The target was a bacterial protein annotated as a putative addiction module antidote protein, and the sequence used may represent just one domain of it. Its binding site combined an extended N-terminal segment with neighbouring helices, where aromatic and aliphatic side chains lay among several glutamates.

Target sequence: MATVNYQEGLLKRLEEPGYASEYLNEALKEDSQEIFMLALRDVAKAKGITIAAREANLNRETLYRMLSEKGNPNLSSLKKLLDTLGLTLSIGKKESAA

The binder was a nanobody, starting from this sequence: EVQLLESGGGEVQPGGSLRLSCAASGFTFSSYAMSWYRQAPGKQREWVSVITTLGNTYYAESVKGRFTISRDNAKNTLYLQMSSLRAEDTAVYYCAKEKLDESGYQVYWGQGTLVTVKP

Every structure here was modelled, and every verdict on binding is a prediction drawn from the modelled interface, not a measurement.

At the start, the binder's CDR2 loop covered target Tyr19 and Glu22, with binder Thr52, Asn56 and Tyr58 all hydrogen bonding to that glutamate. In CDR3, Glu98 and Lys99 formed salt bridges with target Arg13 and Glu30, respectively, while Leu100 and Tyr105 met a hydrophobic surface around target Tyr23. Framework residues also touched target Val4 and Arg13. Each mutant was made by substituting binder residues in the working design, meaning the best design so far.

The first mutant changed serine 35 to aspartate, glutamate 102 to tryptophan and tyrosine 105 to isoleucine, and was predicted to be severely damaging. Binder Tyr105 had rested against target Tyr6, Leu10 and Tyr23, and binder Glu102 against target Ile35. Losing the ring at 105 may have loosened that packing, but the mutant could not be placed reliably, so its contacts were unknown.

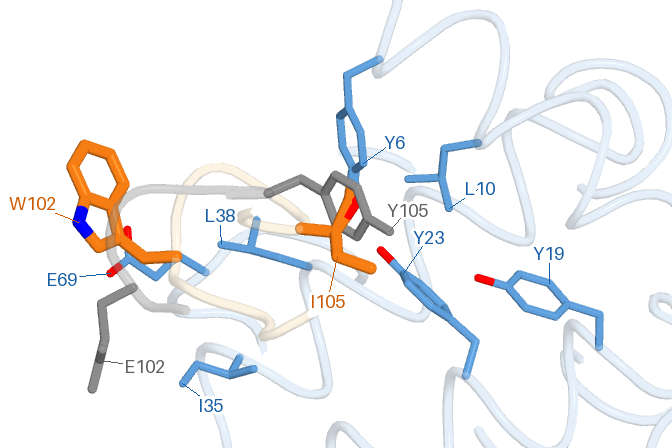
Tyrosine 105 to isoleucine and glutamate 102 to tryptophan, with old side chains in gray, new ones in orange and target residues, including Tyr6, Tyr23 and Ile35, in blue. Dashes in these pictures mark polar contacts in a single prediction; the discussion ignores those that don't recur across predictions.

Changing glutamate 102 to leucine and tyrosine 108 to threonine was predicted to be advantageous. In CDR3, Leu102 kept the contact with target Ile35 and added target Glu34, while Thr108 hydrogen bonded to target Thr3, where the tyrosine had found no steady partner. Binder Tyr105 and Trp109 also gained main-chain pairing with target Tyr6 and Ala2. Removing a negative charge beside a glutamate and securing the N-terminal segment could both have helped. Both substitutions entered the working design.

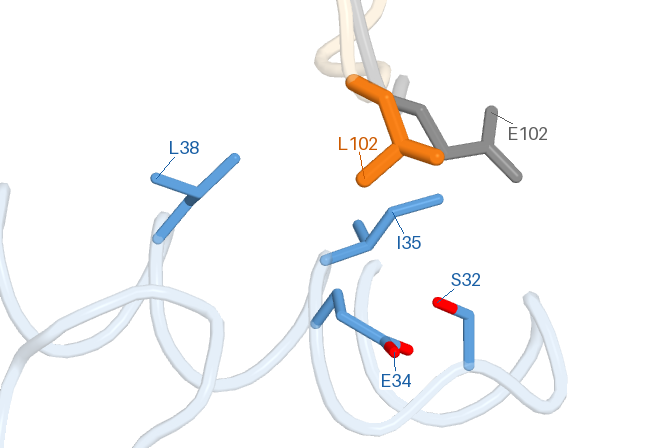
Glutamate 102 to leucine, beside target Glu34, Ile35 and Leu38.

With tyrosine 58 to asparagine, glutamine 106 to leucine and valine 107 to serine, predicted affinity fell sharply. Binder Tyr58 had lain against target Glu16 and Tyr19, and binder Val107 against target Tyr6. Small polar replacements plausibly gave up packing in both places, though no dependable structure emerged to confirm it.

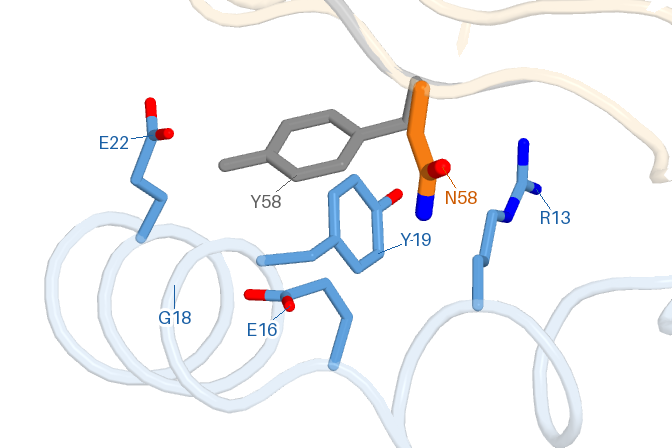
Tyrosine 58 to asparagine near target Glu16, Tyr19 and Glu22, with the mutant overlaid on the earlier design's pose.

The pair glutamine 106 to isoleucine and valine 107 to isoleucine was predicted to be tolerated, with essentially no change. Binder Ile107 still touched target Tyr6 but lacked the valine's main-chain hydrogen bond to target Val4, and Ile106 made no lasting contact. The binder shifted, its Glu98 reaching target Tyr6 as its Leu100 left target Tyr23. Gains and losses seemed to cancel, and the working design was retained.

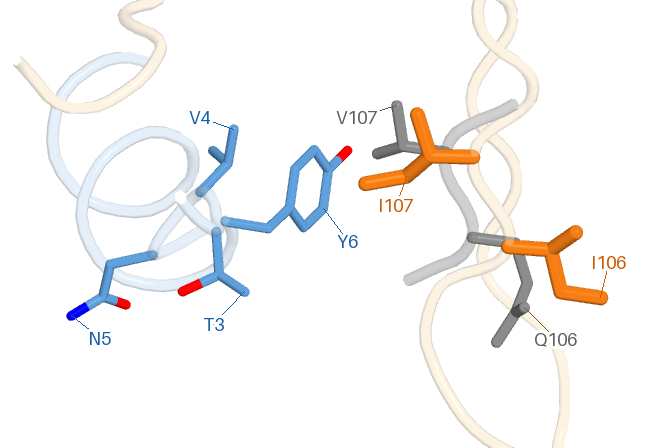
Glutamine 106 to isoleucine and valine 107 to isoleucine, along target Thr3 to Tyr6.

After tyrosine 58 to valine and valine 107 to leucine, predicted binding was weaker. Binder Val58 touched target Arg13 and Glu16 but gave up the tyrosine's contacts with target Tyr19 and Glu22, perhaps because it was too short to span that surface. Binder Leu107 preserved the contacts at its position. Elsewhere, binder Thr53 and Lys99 lost their bonds to target Glu26 and Glu30.

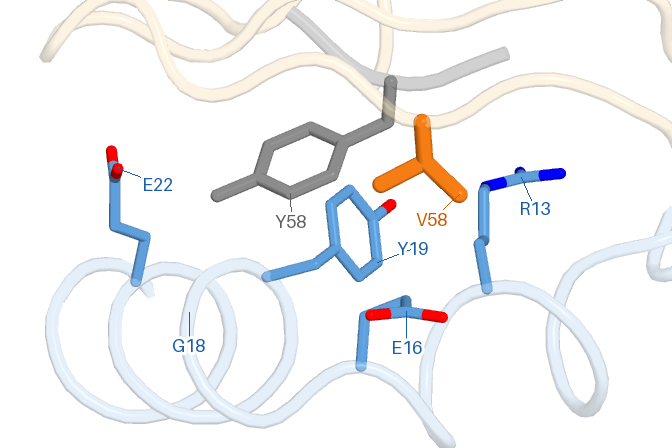
Tyrosine 58 to valine, with target Arg13, Glu16, Tyr19 and Glu22.

Combining glutamine 106 to isoleucine with valine 107 to leucine lowered predicted affinity. Binder Ile106 met target Asn5 and Leu107 kept the valine's contacts, yet CDR2 lost some of its hold on target Tyr19. This mutant differed from the tolerated double isoleucine only at 107. A beta-branched residue may better suit the extended backbone there, although the local contacts did not explain the difference.

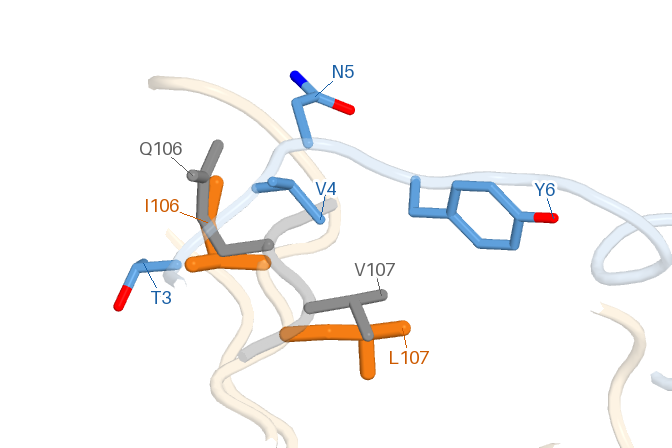
Valine 107 to leucine and glutamine 106 to isoleucine, beside target Val4, Asn5 and Tyr6.

A mutant carrying asparagine 56 to isoleucine and glutamine 106 to valine had far weaker predicted binding. Binder Asn56 had hydrogen bonded to target Glu22, which an isoleucine side chain cannot do, whereas Gln106 had only brushed the target's N-terminal segment. That made position 56 the likelier cause, but there was no trustworthy model to inspect.

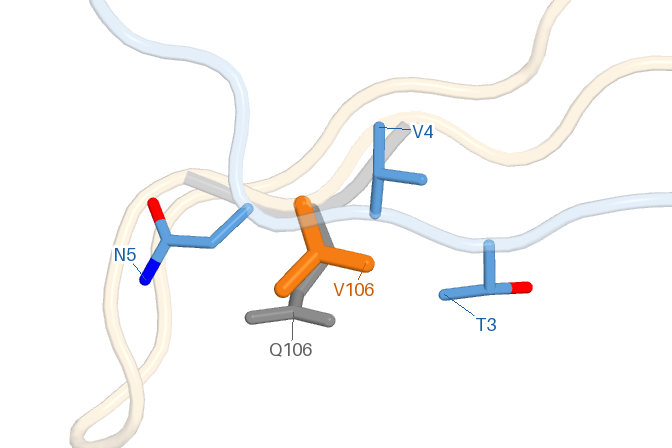
Glutamine 106 to valine, near target Thr3, Val4 and Asn5.

Serine 35 to tyrosine, tyrosine 58 to phenylalanine and aspartate 101 to methionine were together predicted to be damaging. In CDR1, Tyr35 gained a hydrogen bond to target Tyr19. Binder Phe58 covered target Glu16, Gly18 and Tyr19 without the former hydrogen bonds, and binder Met101 stayed peripheral. Binder Arg45 and Thr52 also lost contacts with target Tyr6 and Tyr19, so the cost may have been spread across the interface.

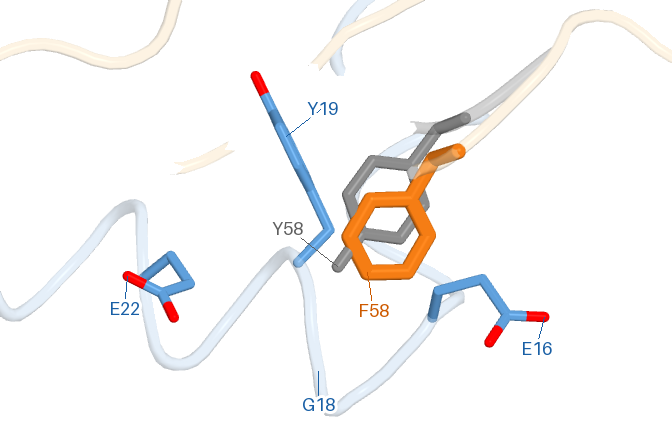
Tyrosine 58 to phenylalanine, with target Glu16, Gly18, Tyr19 and Glu22.

When tyrosine 58 to phenylalanine came with leucine 100 to lysine and leucine 102 to asparagine, predicted affinity fell. Binder Lys100 formed a salt bridge with target Asp42 but lost target Ile35, binder Asn102 no longer reached target Glu34, and Phe58 behaved as before. The new ion pair may not have repaid the cost of bringing polar groups onto a largely hydrophobic patch.

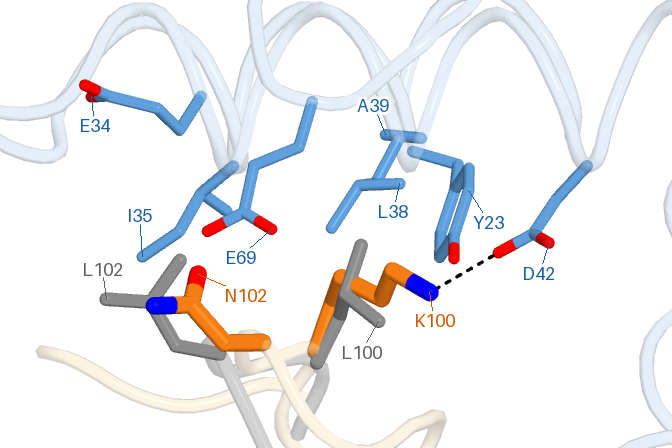
Leucine 100 to lysine and leucine 102 to asparagine, among target Tyr23, Ile35, Leu38 and Asp42.

The set serine 35 to glutamate, aspartate 101 to glutamate and glycine 104 to tyrosine was predicted to be highly damaging. All three original residues had only grazed the target, and the mutant yielded no credible complex, so contacts did not explain the result. Crowding at 35 or the loss of a flexible glycine in CDR3 remained possibilities.

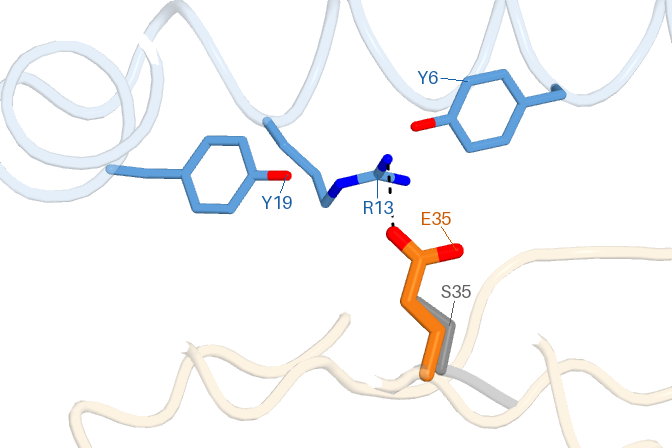
Serine 35 to glutamate, near target Tyr6, Arg13 and Tyr19.

Changing lysine 99 to histidine and tyrosine 105 to tryptophan weakened predicted binding. Binder His99 dropped the salt bridge to target Glu30. Binder Trp105 lay against target Tyr6, Gln7, Leu10 and Arg13, but lost target Tyr23 and the main-chain bond to Tyr6. Binder Trp109 also let go of target Ala2 and Val4, suggesting that the larger ring might have disturbed the fit along that segment.

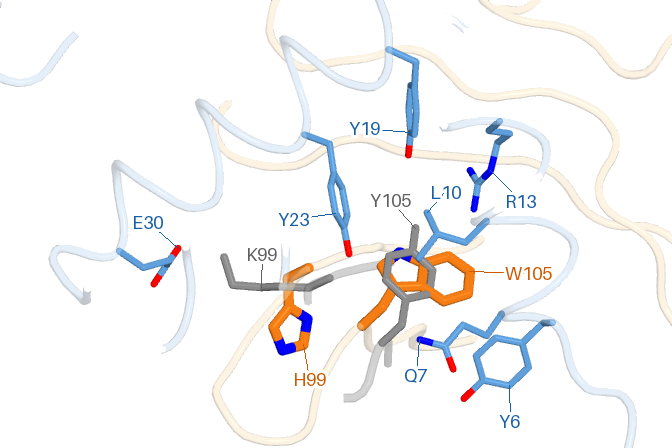
Tyrosine 105 to tryptophan and lysine 99 to histidine, with target Tyr6, Leu10, Tyr23 and Glu30.

For serine 35 to tryptophan, leucine 102 to tyrosine and threonine 108 to tyrosine, predicted affinity fell steeply. The mutant removed the threonine that bonded to target Thr3 and added bulk where the binder had approached target Arg13 and Ile35. Steric crowding was a reasonable guess, but the binder's placement was too uncertain to tell.

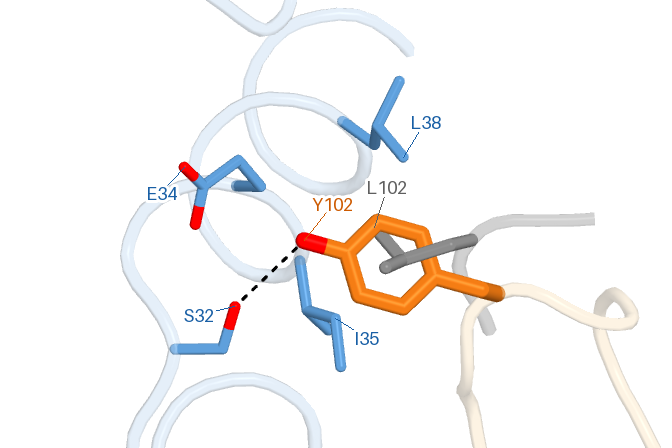
Leucine 102 to tyrosine, beside target Glu34, Ile35 and Leu38.

Glutamine 106 to isoleucine together with threonine 108 to tyrosine was predicted to be damaging. Neither new side chain engaged the target steadily, and the hydrogen bond to target Thr3 disappeared, as did binder Arg45's bond to target Tyr6. Since Ile106 had been tolerated in another pairing, the result hinted that the small hydroxyl-bearing residue at 108 was useful.

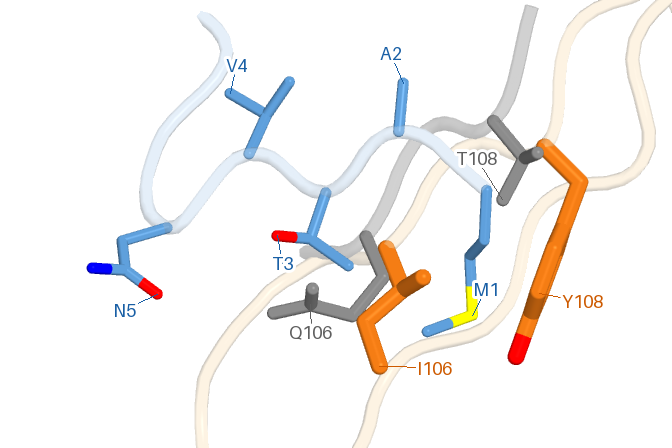
Glutamine 106 to isoleucine and threonine 108 to tyrosine, along target Met1 to Asn5.

With lysine 99 to proline, tyrosine 105 to arginine and threonine 108 to tyrosine, predicted binding was much weaker. The replaced residues had contacted target Glu30, the patch around target Leu10, and target Thr3, respectively. No convincing arrangement was found for the mutant. Proline could have distorted CDR3, and arginine would have brought a charge to a hydrophobic surface.

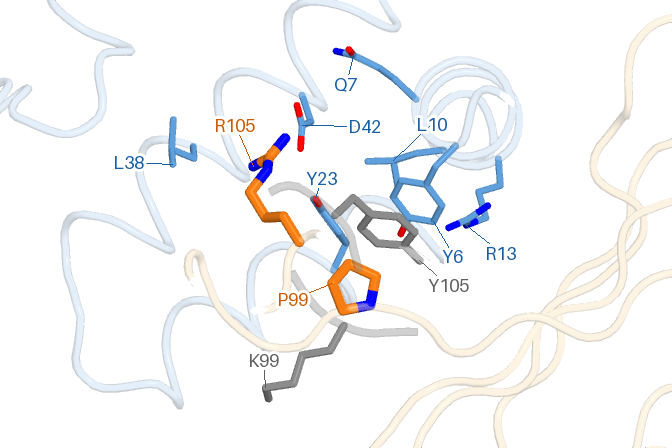
Tyrosine 105 to arginine and lysine 99 to proline, with target Tyr6, Leu10, Arg13 and Tyr23.

Leucine 100 to histidine and tyrosine 105 to phenylalanine raised predicted affinity. Binder His100 kept target Tyr23, added a hydrogen bond to its backbone, and exchanged target Ile35, Leu38 and Ala39 for Glu26 and Ala27. Binder Phe105 kept the main-chain pairing and nestled against target Tyr6, Leu10 and Tyr23, so the hydroxyl appeared unnecessary. Histidine's compact polar ring may have suited the edge of the hydrophobic patch. Although binder Lys99 lost its salt bridge, this mutant became the working design.

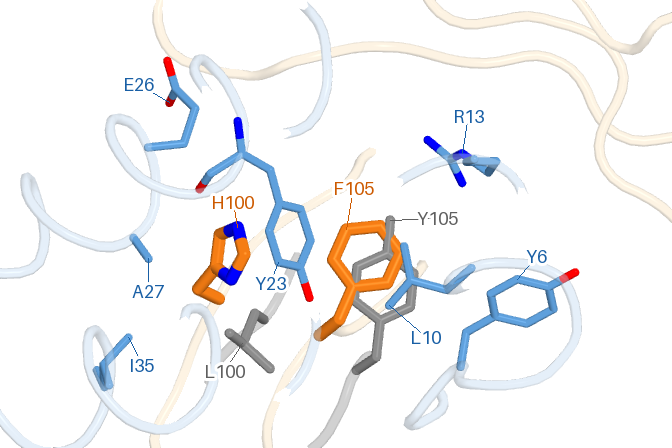
Leucine 100 to histidine and tyrosine 105 to phenylalanine, among target Tyr6, Leu10, Tyr23, Glu26 and Ala27.

Serine 31 to glycine, tyrosine 58 to asparagine and aspartate 101 to lysine made predicted binding weaker. Binder Asn58 retained only target Gly18 from the tyrosine's broad footprint, and binder Thr52 and Leu54 lost contacts with target Glu22. Positions 31 and 101 had been marginal, so the missing ring was the most plausible cause, despite some new contacts elsewhere.

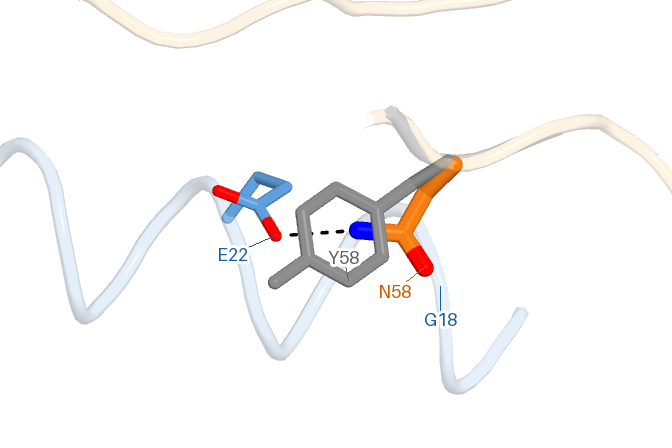
Tyrosine 58 to asparagine near target Gly18 and Glu22, with the old binder overlaid on the new pose.

The mutant with glutamate 98 to leucine and histidine 100 to tyrosine was predicted to be severely damaging. Leucine could not reproduce the salt bridge from binder Glu98 to target Arg13, and tyrosine may have been too large for the histidine's place beside target Tyr23. Without a reliable complex, either explanation remained open.

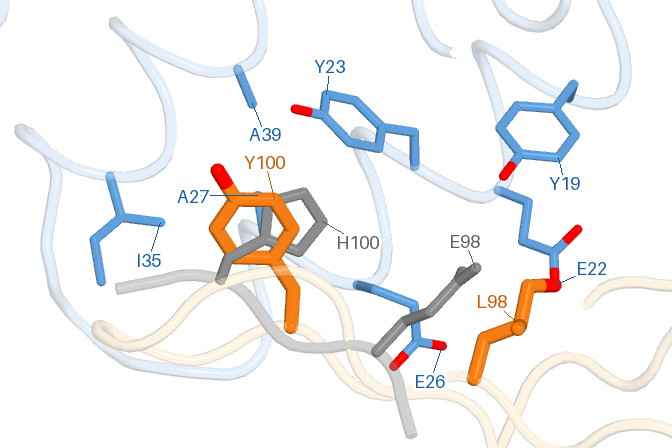
Histidine 100 to tyrosine and glutamate 98 to leucine, with target Tyr19, Tyr23, Glu26 and Ala27.

On changing asparagine 56 to glutamine, serine 103 to glycine and phenylalanine 105 to serine, predicted affinity fell greatly. Binder Asn56 had bonded to target Glu22, and the backbone of binder Ser103 to target Asn5. The new contacts could not be determined, but a serine at 105 would probably have left target Tyr6, Leu10 and Tyr23 poorly covered.

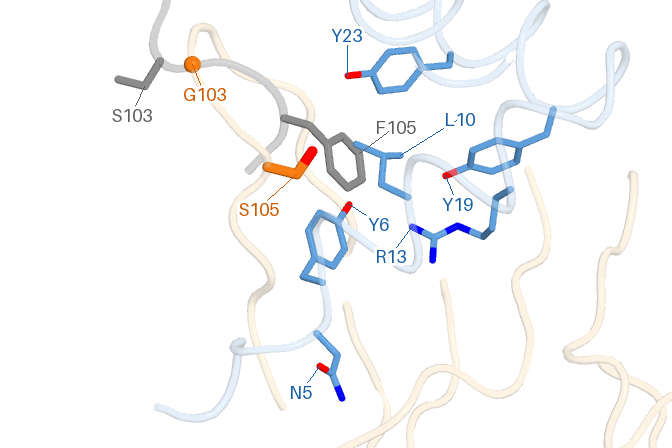
Phenylalanine 105 to serine and serine 103 to glycine, near target Asn5, Tyr6, Leu10 and Tyr23.

Leucine 54 to lysine, tyrosine 58 to tryptophan and lysine 99 to glutamate were jointly predicted to be advantageous. Binder Lys54 lay against target Glu22 as the leucine had, perhaps adding favorable charge, though no salt bridge appeared. Binder Trp58 covered target Glu16, Gly18 and Tyr19, where its broad ring may have offset the loss of the tyrosine's hydrogen bonds. Binder Glu99 merely skimmed target Thr3. The backbones of binder Arg45, Trp47 and Phe105 gained hydrogen bonds to target Tyr6, Glu8 and Asn5, while binder His100 lost its bond to target Tyr23. All three substitutions were kept, with their separate contributions unresolved.

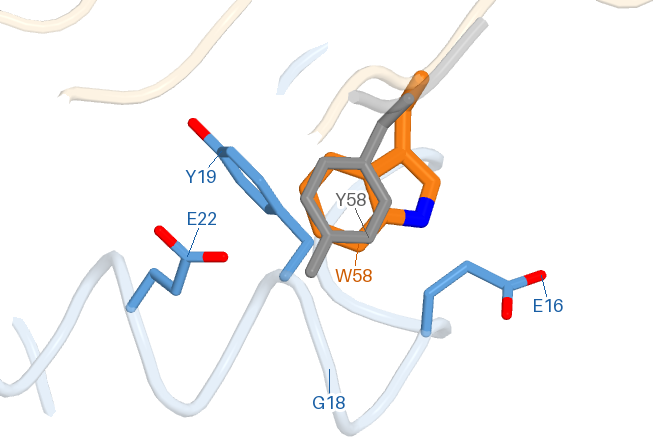
Tyrosine 58 to tryptophan, with target Glu16, Gly18, Tyr19 and Glu22.

That mutant was the best design overall, carrying Lys54, Trp58, Glu99, His100, Leu102, Phe105 and Thr108 in place of the starting residues. Its predicted binding was far stronger than that of the starting nanobody, although confidence in the modelled interface was only moderate.

Final sequence: EVQLLESGGGEVQPGGSLRLSCAASGFTFSSYAMSWYRQAPGKQREWVSVITTKGNTWYAESVKGRFTISRDNAKNTLYLQMSSLRAEDTAVYYCAKEEHDLSGFQVTWGQGTLVTVKP

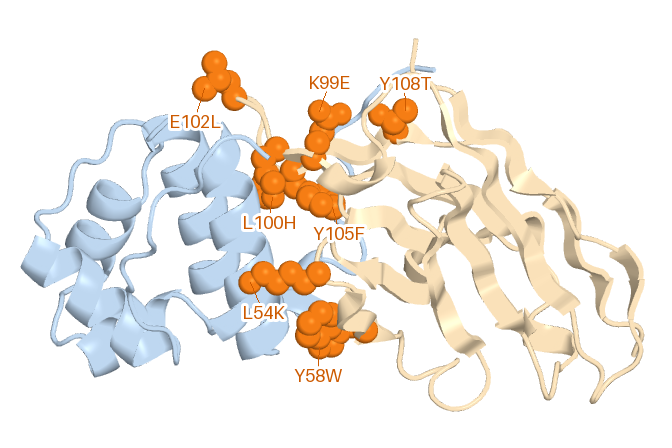
The whole final complex, with the target in pale blue, the binder in pale orange and the side chains that differ from the start as orange spheres.

Against this target, the predictions favored two aromatic anchors: phenylalanine or tyrosine at binder position 105, against target Tyr6, Leu10 and Tyr23, and tryptophan or tyrosine at binder position 58, across target Glu16, Gly18 and Tyr19. Around these, the favored binders kept Glu98 paired with target Arg13, and Thr52, Thr53 and Asn56 as hydrogen-bond partners for target Glu22 and Glu26. They placed histidine at 100 beside target Tyr23 and leucine at 102 on target Ile35. They also held the target's N-terminal segment through backbone hydrogen bonds, with a beta-branched residue at 107, threonine at 108 and framework Trp109. The salt bridge to target Glu30 appeared dispensable.

The predictions disfavored mutants with non-aromatic residues at either anchor, phenylalanine at 58, tryptophan at 105, lysine or tyrosine at 100, or leucine or serine at 107, as well as those replacing binder Ser35, Asn56 or Glu98. Because substitutions always came in groups, these preferences were best supported where they recurred across different mutants, as with keeping rings at 58 and 105.